A binder for this site on a dipteran SCP2 domain-containing protein has to cover a greasy, methionine-rich surface while accommodating the charged side chains and exposed backbone around it. Burying hydrophobic groups is favorable, but polar groups that lose their water need new partners.

Target sequence: MSLKSESVIERVRARLDKIDPANRQVTNVYKVKITVGGNVTKTWILDLKNVKLYEGDDSAECTLICDDQAFLDIADKKMEAKEAREKGLLSVEGEMDLAMKLVPYIATI

Starting minibinder, 92 residues: MSLEELREEAYKVFRELFEEEIRKTPKGEESLEEILKRVYNEAAREVIFGDGDGADVFYSFLNGDYSDEKIDKVHRIFRKAFEDVKREVLER

Backbone model:
Amino acid sequence: MSLKSESVIERVRARLDKIDPANRQVTNVYKVKITVGGNVTKTWILDLKNVKLYEGDDSAECTLICDDQAFLDIADKKMEAKEAREKGLLSVEGEMDLAMKLVPYIATI
Amino acid sequence: MSLEELREEAYKVFRELFEEEIRKTPKGEESLEEILKRVYNEAAREVIFGDGDGADVFYSFLNGDYSDEKIDKVHRIFRKAFEDVKREVLER
Repeated sequence: MSLKSESVIERVRARLDKIDPANRQVTNVYKVKITVGGNVTKTWILDLKNVKLYEGDDSAECTLICDDQAFLDIADKKMEAKEAREKGLLSVEGEMDLAMKLVPYIATI
Repeated sequence: MSLEELREEAYKVFRELFEEEIRKTPKGEESLEEILKRVYNEAAREVIFGDGDGADVFYSFLNGDYSDEKIDKVHRIFRKAFEDVKREVLER
């Protein structure tokens, strides 16, 4: 069964295809761990340094851990990030400054 | 929106968080630098989760303009406001 979050990943991929290398603002490596029932089911690497998005578990500077359904609901603006955090559906590890910079970028997916 | 206004509002957020963390921290348990790192991370978490004064300031200055240029500018000034608090606290 495909994950609900994969539709959001495809939106991110489409946006990466439109990045102008001369005007990049975020050039860091992020990891997104998607959970189902609290278990990490799929892990994505968003490598903004090389403008790549792939399934993998390579080193990253910042990691988002998010429930599969919540990931879609946040992207669709059906759930706020603070609600997801309070419910234990979203957490962030690593460099908080890098996560902070990325979040407004995600708001336009 | 004025870059100076953002810097001033963000400064107030960091200053208030710093005073709160100082009040919570037993004397001699942590250095000022350790406390300041926690202050920045707490403000960053407010922005990340959209909850608190740090988020209110950050997103009000974006004002619905989520272009890469605007995000970078707001983030840079937000960071500069923290550096103002850090300099003031560490150097007096």

Structures and outcomes alike were computed rather than measured, with each mutant judged by how a structure prediction model scored its interface. Each was built on and compared with the template, meaning the best design so far.

## Mutant 1

Asp51→Gln changed a binder loop residue lying against target Lys82 and near the like-charged Glu86, while Tyr59→Ser removed a helix 3 ring that grazed target Val103 and Pro104. The predicted loss was large, and the binder could not be placed reliably. Neither swap could be blamed individually.

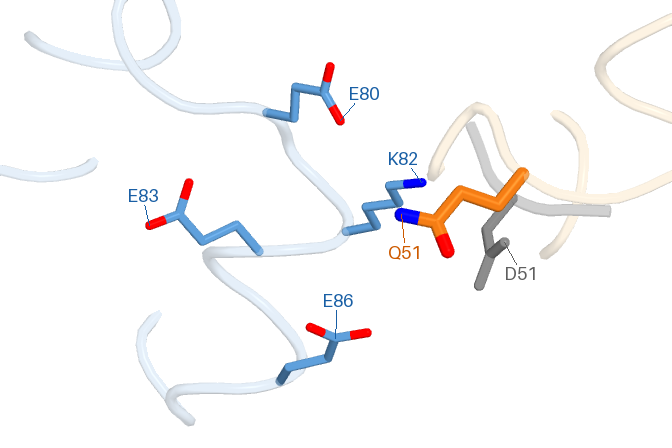
Asp51→Gln overlaid on the earlier pose, with the old side chain gray, the new one orange, and target Glu80, Lys82, Glu83 and Glu86 blue. Throughout, dashed lines are the polar contacts of just the one model drawn; the text goes by what most predictions agree on, which may be fewer bonds.

## Mutant 2

Ile48→His replaced a helix 2 residue nestled among target Met96, Ala99, Met100 and Val103, and Arg79→Pro replaced a helix 4 residue just reaching target Asp97. This mutant was far inferior by the score, with no credible docking. A polar ring in a greasy patch or a helix-breaking proline could each have been responsible.

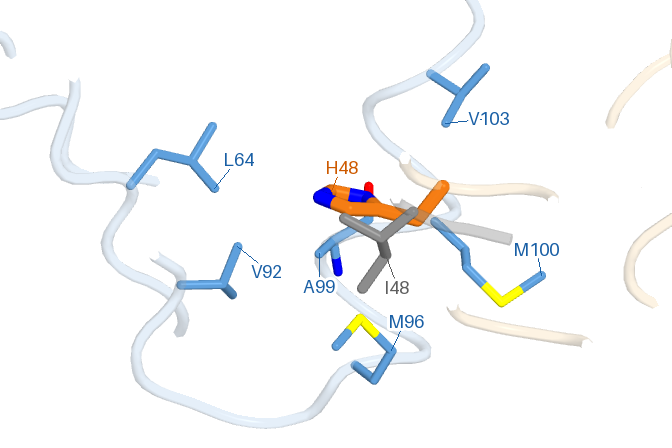
Ile48→His with target Met96, Ala99, Met100 and Val103.

## Mutant 3

Tyr40→His shortened a helix 2 side chain that lay against target Asp97 and hydrogen-bonded to it. A large predicted loss followed, leaving the binding mode uncertain. Histidine can also donate a hydrogen bond, but probably lacked tyrosine's reach and packing surface.

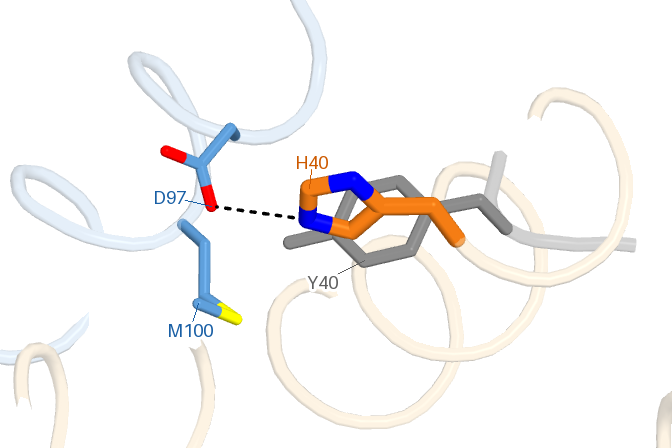
Tyr40→His beside target Asp97 and Met100.

## Mutant 4

Val47→Met altered a helix 2 contact with target Met100, and Tyr59→Val trimmed the ring near target Val103 and Pro104. The score hardly moved, so the template stayed. The binder shifted, and neither new residue touched the target consistently. Contacts elsewhere, including a salt bridge from binder Lys37 to target Glu95, may have offset the lost packing.

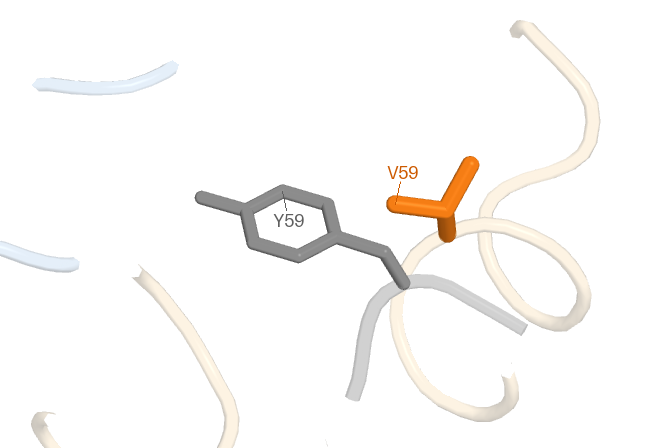
Tyr59→Val with the old binder overlaid on the new pose and no target residue close enough to draw.

## Mutant 5

Arg45→Leu changed a helix 2 residue resting on target Met96, and Asp68→Glu lengthened a helix 4 residue touching target Gln25. The pair was superior by the score and became the template.

Leu45 lay against target Arg85 and Val92. Glu68 hydrogen-bonded to target Tyr105 and the backbone of Gln25 and Val26, also touching Arg24 and Pro104. Its extra methylene apparently brought the carboxylate within reach of these partners. Removing a positive charge near target Arg85, which now formed a salt bridge with binder Glu42, may also have helped.

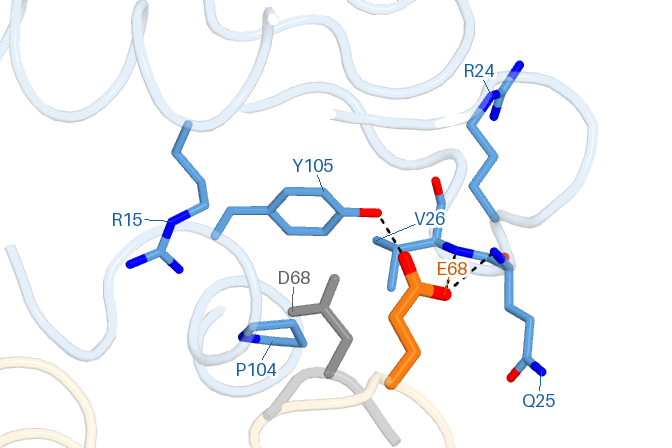
Asp68→Glu with target Arg24, Gln25, Val26, Pro104 and Tyr105.

## Mutant 6

Arg38→Asp reversed a binder charge with no consistent target partner, while Phe78→Arg replaced a helix 4 ring touching target Met100. The result was a large predicted loss. Arg78 still met that methionine, but the binder had moved. A charge probably suited this greasy spot poorly, although the other swap could have contributed.

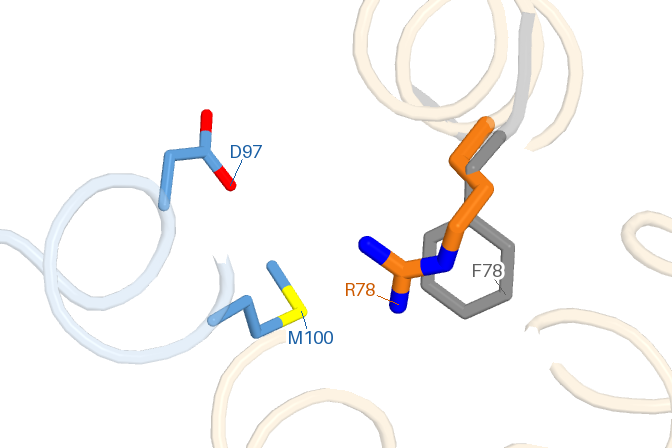
Phe78→Arg near target Asp97 and Met100, with the old binder overlaid on the new pose.

## Mutant 7

Asn41→Arg extended a helix 2 residue that leaned on target Met96. This gave a predicted gain and was carried forward. Arg41 kept that contact and added a hydrogen bond to the backbone of target Val92. Its long stem likely let it cover the methionine while its tip reached a carbonyl.

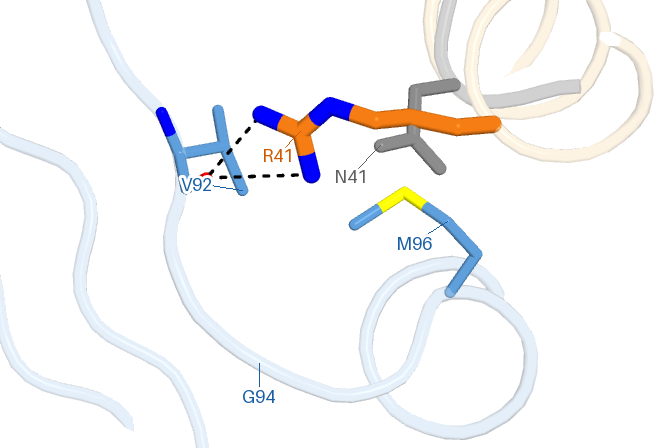
Asn41→Arg with target Val92, Gly94 and Met96.

## Mutant 8

Ile48→Val trimmed a contact with target Ala99 and Met100. His75→Tyr enlarged a helix 4 residue that hydrogen-bonded to target Asp97 and touched Met100. By the score, the combination was far inferior. Both new residues kept their partners, though binder Tyr40 lost packing against target Asp97, and binder Glu68 against target Arg24. These small changes did not readily explain so large a drop.

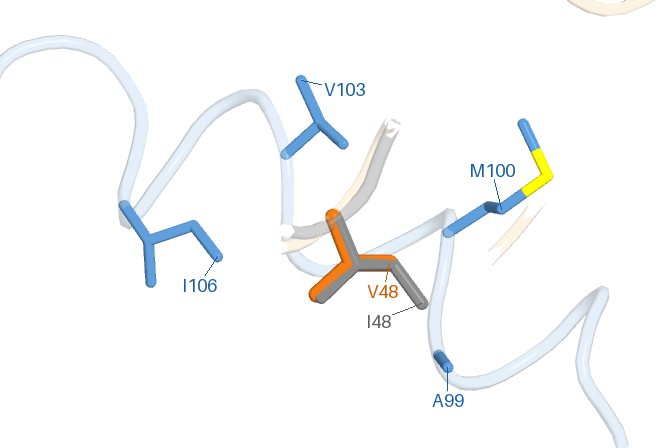
Ile48→Val with target Ala99, Met100, Val103 and Ile106.

## Mutant 9

His75→Tyr came alone here, at the position facing target Asp97 and Met100. It was inferior by the score, though less so than the preceding pair. Tyrosine retained the local contacts, but binder Glu68 lost its hydrogen bond to target Val26, and binder Phe78 left target Met100. The bigger ring may have nudged helix 4.

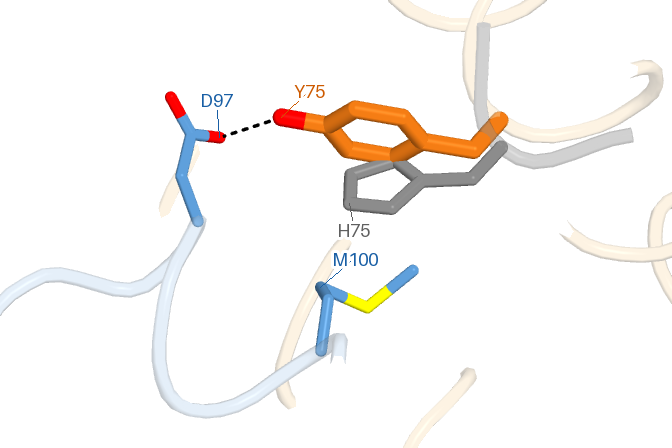
His75→Tyr beside target Asp97 and Met100.

## Mutant 10

Leu45→Gln made a residue touching target Arg85, Val92 and Met96 polar, and Arg79→Lys changed a salt-bridge partner of target Asp97. Neither gain nor loss was evident in the prediction, and the template stood. Lys79 preserved the bridge, while Gln45 lost target Val92. New contacts, such as binder Arg41 bonding to the backbone of target Gly94, perhaps compensated.

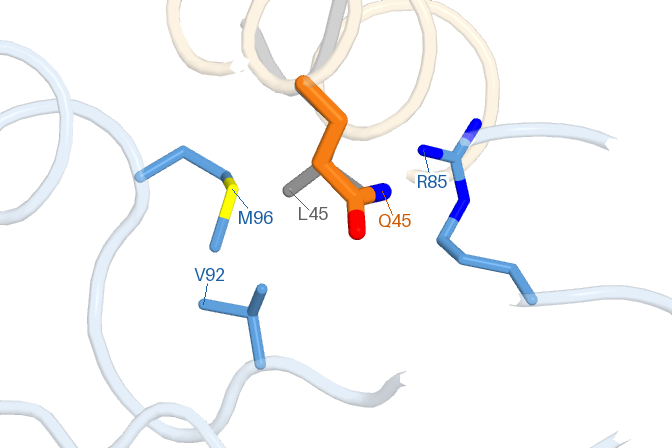
Leu45→Gln with target Arg85, Val92 and Met96.

## Mutant 11

Phe58→Tyr added a hydroxyl to a helix 3 ring resting on target Met100. The mutant scored about level with the template and was not kept. Tyr58 touched target Val103 instead. Binder Glu20 gained a salt bridge to target Lys82 while binder Glu68 lost a hydrogen bond, suggesting an even trade.

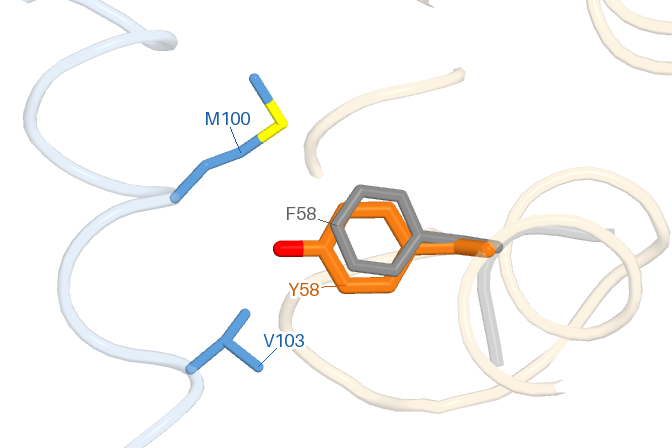
Phe58→Tyr beside target Met100 and Val103.

## Mutant 12

Glu68→Asp shortened the side chain bonded to target Tyr105 and the backbone of Gln25 and Val26. The reversal brought a large predicted loss. Asp68 reached only target Gln25. Since the charge was unchanged, length was the likely cause, supporting a role for glutamate in mutant 5's gain.

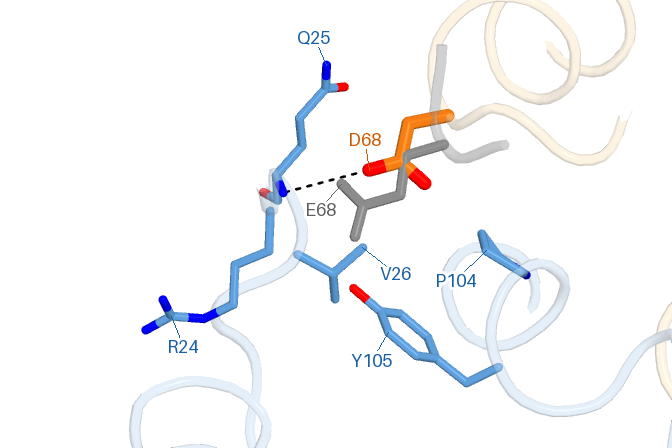
Glu68→Asp with target Arg24, Gln25, Val26, Pro104 and Tyr105.

## Mutant 13

Tyr40→Gln removed the ring that now covered target Met96 as well as bonding to Asp97. It proved far inferior by the score. Gln40 made no lasting target contact. Together with the histidine result, this suggested that a polar group needed tyrosine's length and bulk behind it.

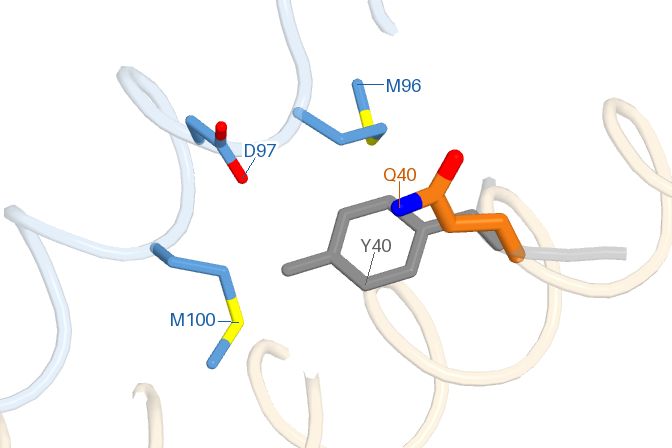
Tyr40→Gln with target Met96, Asp97 and Met100.

## Mutant 14

Ile48→Val again trimmed the residue on target Ala99 and Met100. Asp51→Glu lengthened a loop residue that touched target Glu80 and bonded to the backbone of Ala81. Together they produced a predicted gain, and both entered the template.

Val48 kept the same partners, while Glu51 hydrogen-bonded to the backbone of both target Ala81 and Lys82. Backbone amides at the start of a helix suit a carboxylate, so better reach was a plausible reason, but neither swap was tested alone.

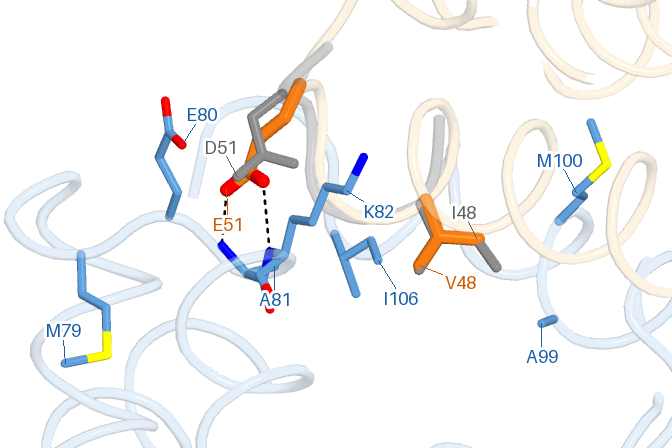
Asp51→Glu and Ile48→Val with target Glu80, Ala81, Lys82, Ala99 and Met100.

## Mutant 15

Leu45→Gln, this time alone, replaced the leucine against target Arg85, Val92 and Met96. The predicted loss was large. Gln45 retained only target Met96, so weaker hydrophobic packing was a likely cause. Its tolerance in mutant 10 may have depended on binder Lys79 or on the earlier template.

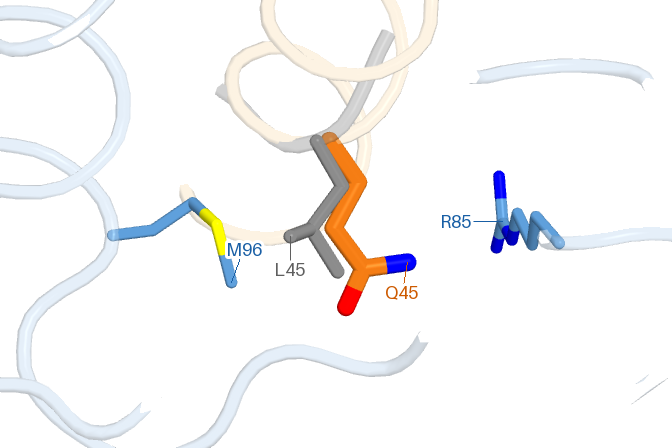
Leu45→Gln near target Arg85 and Met96, with the old binder overlaid on the new pose.

## Mutant 16

Glu68→Asp shortened the link to target Gln25, Val26 and Tyr105, and His75→Tyr enlarged the residue on target Asp97 and Met100. This mutant was far inferior by the score. Asp68 held only target Gln25, and Tyr75 only target Met100. Both swaps had been unfavorable separately, and lost hydrogen bonds probably contributed here.

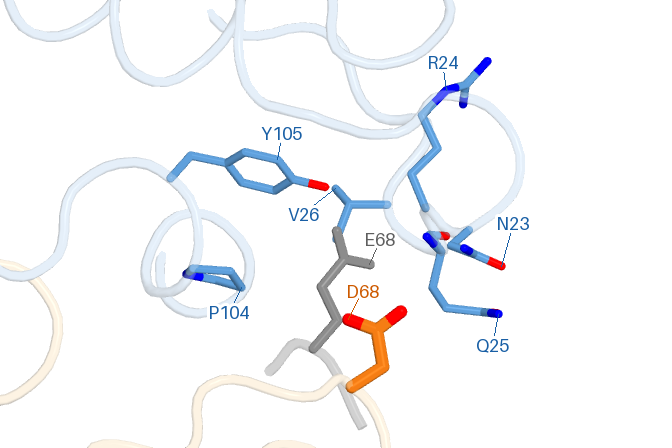
Glu68→Asp among target Arg24, Gln25, Val26 and Tyr105.

## Mutant 17

Tyr40→Arg replaced the ring on target Met96 and Asp97, while Glu51→Gly deleted the side chain bonded to target Ala81 and Lys82. A large predicted loss resulted, with no dependable placement of the binder. Arginine might in principle have paired with target Asp97, but removing both polar anchors apparently outweighed any such benefit.

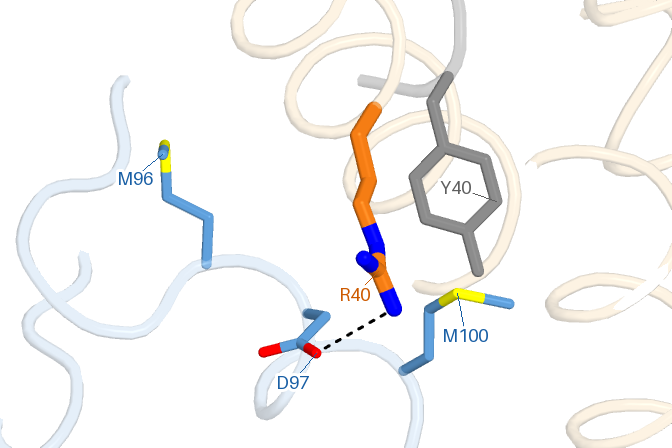
Tyr40→Arg with target Met96, Asp97 and Met100.

## Mutant 18

Val47→Gly removed a side chain touching target Met100. By the score it was far inferior, and the docking became uncertain. Mutant 4 had lost this contact without a net penalty, so glycine may also have destabilized helix 2 or left a cavity.

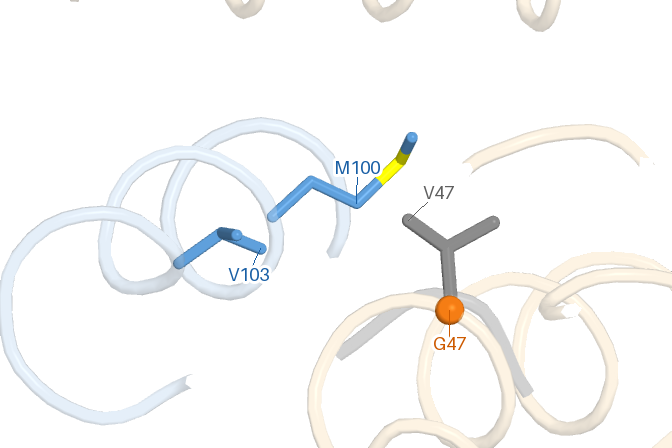
Val47→Gly beside target Met100 and Val103.

## Mutant 19

Leu45→Ala cut the residue spanning target Arg85, Val92 and Met96 down to a methyl group. The prediction was a large loss, without a well-defined complex. Alanine favors helices, so missing hydrophobic bulk was a likelier cause than a damaged fold.

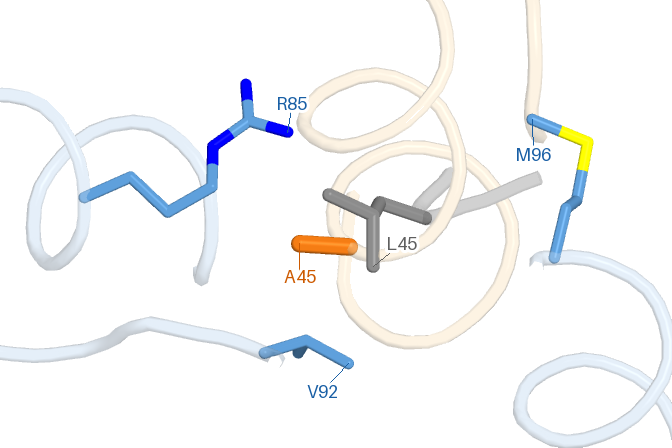
Leu45→Ala with target Arg85, Val92 and Met96.

## The resulting design

Mutant 14 was the overall best, far superior to the start by the score and with a confidently predicted interface. It carried Asn41→Arg, Arg45→Leu, Ile48→Val, Asp51→Glu and Asp68→Glu.

Final sequence: MSLEELREEAYKVFRELFEEEIRKTPKGEESLEEILKRVYREAALEVVFGEGDGADVFYSFLNGDYSEEKIDKVHRIFRKAFEDVKREVLER

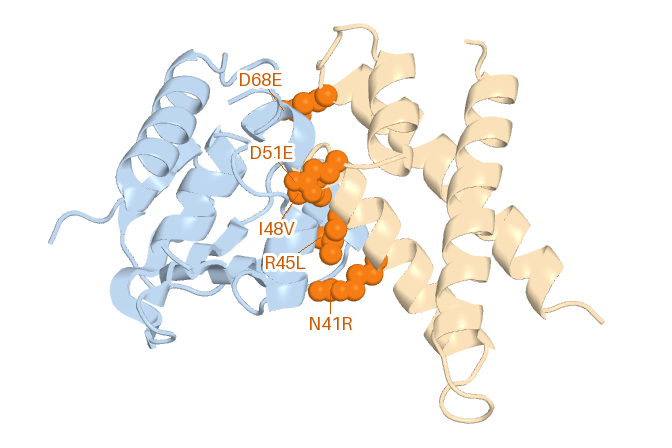
The whole final complex, with the target pale blue, the binder pale orange and the side chains that differ from the start as orange spheres.

The predictions favored a nonpolar face on helix 2. Binder Ala44, Val47 and Val48 covered the target's Met96, Ala99 and Met100 patch, Leu45 supplied bulk between target Arg85 and Val92, and the unvaried Phe49 reached target Leu64, Ala81 and Leu90.

Around that face, they favored polar side chains long enough to reach the target's backbone: glutamate at binder position 68, arginine at 41 and, less certainly, glutamate at 51. Target Asp97 was best served by binder Tyr40 and His75, with either arginine or lysine at 79 supplying a salt bridge.

The predictions argued against shortening binder Glu68, replacing Tyr40, putting tyrosine at 75 or glycine at 47, and making position 45 small or, in the final template, polar. Histidine at 48, arginine at 78 and proline at 79 also looked best avoided, although each was seen only alongside another swap.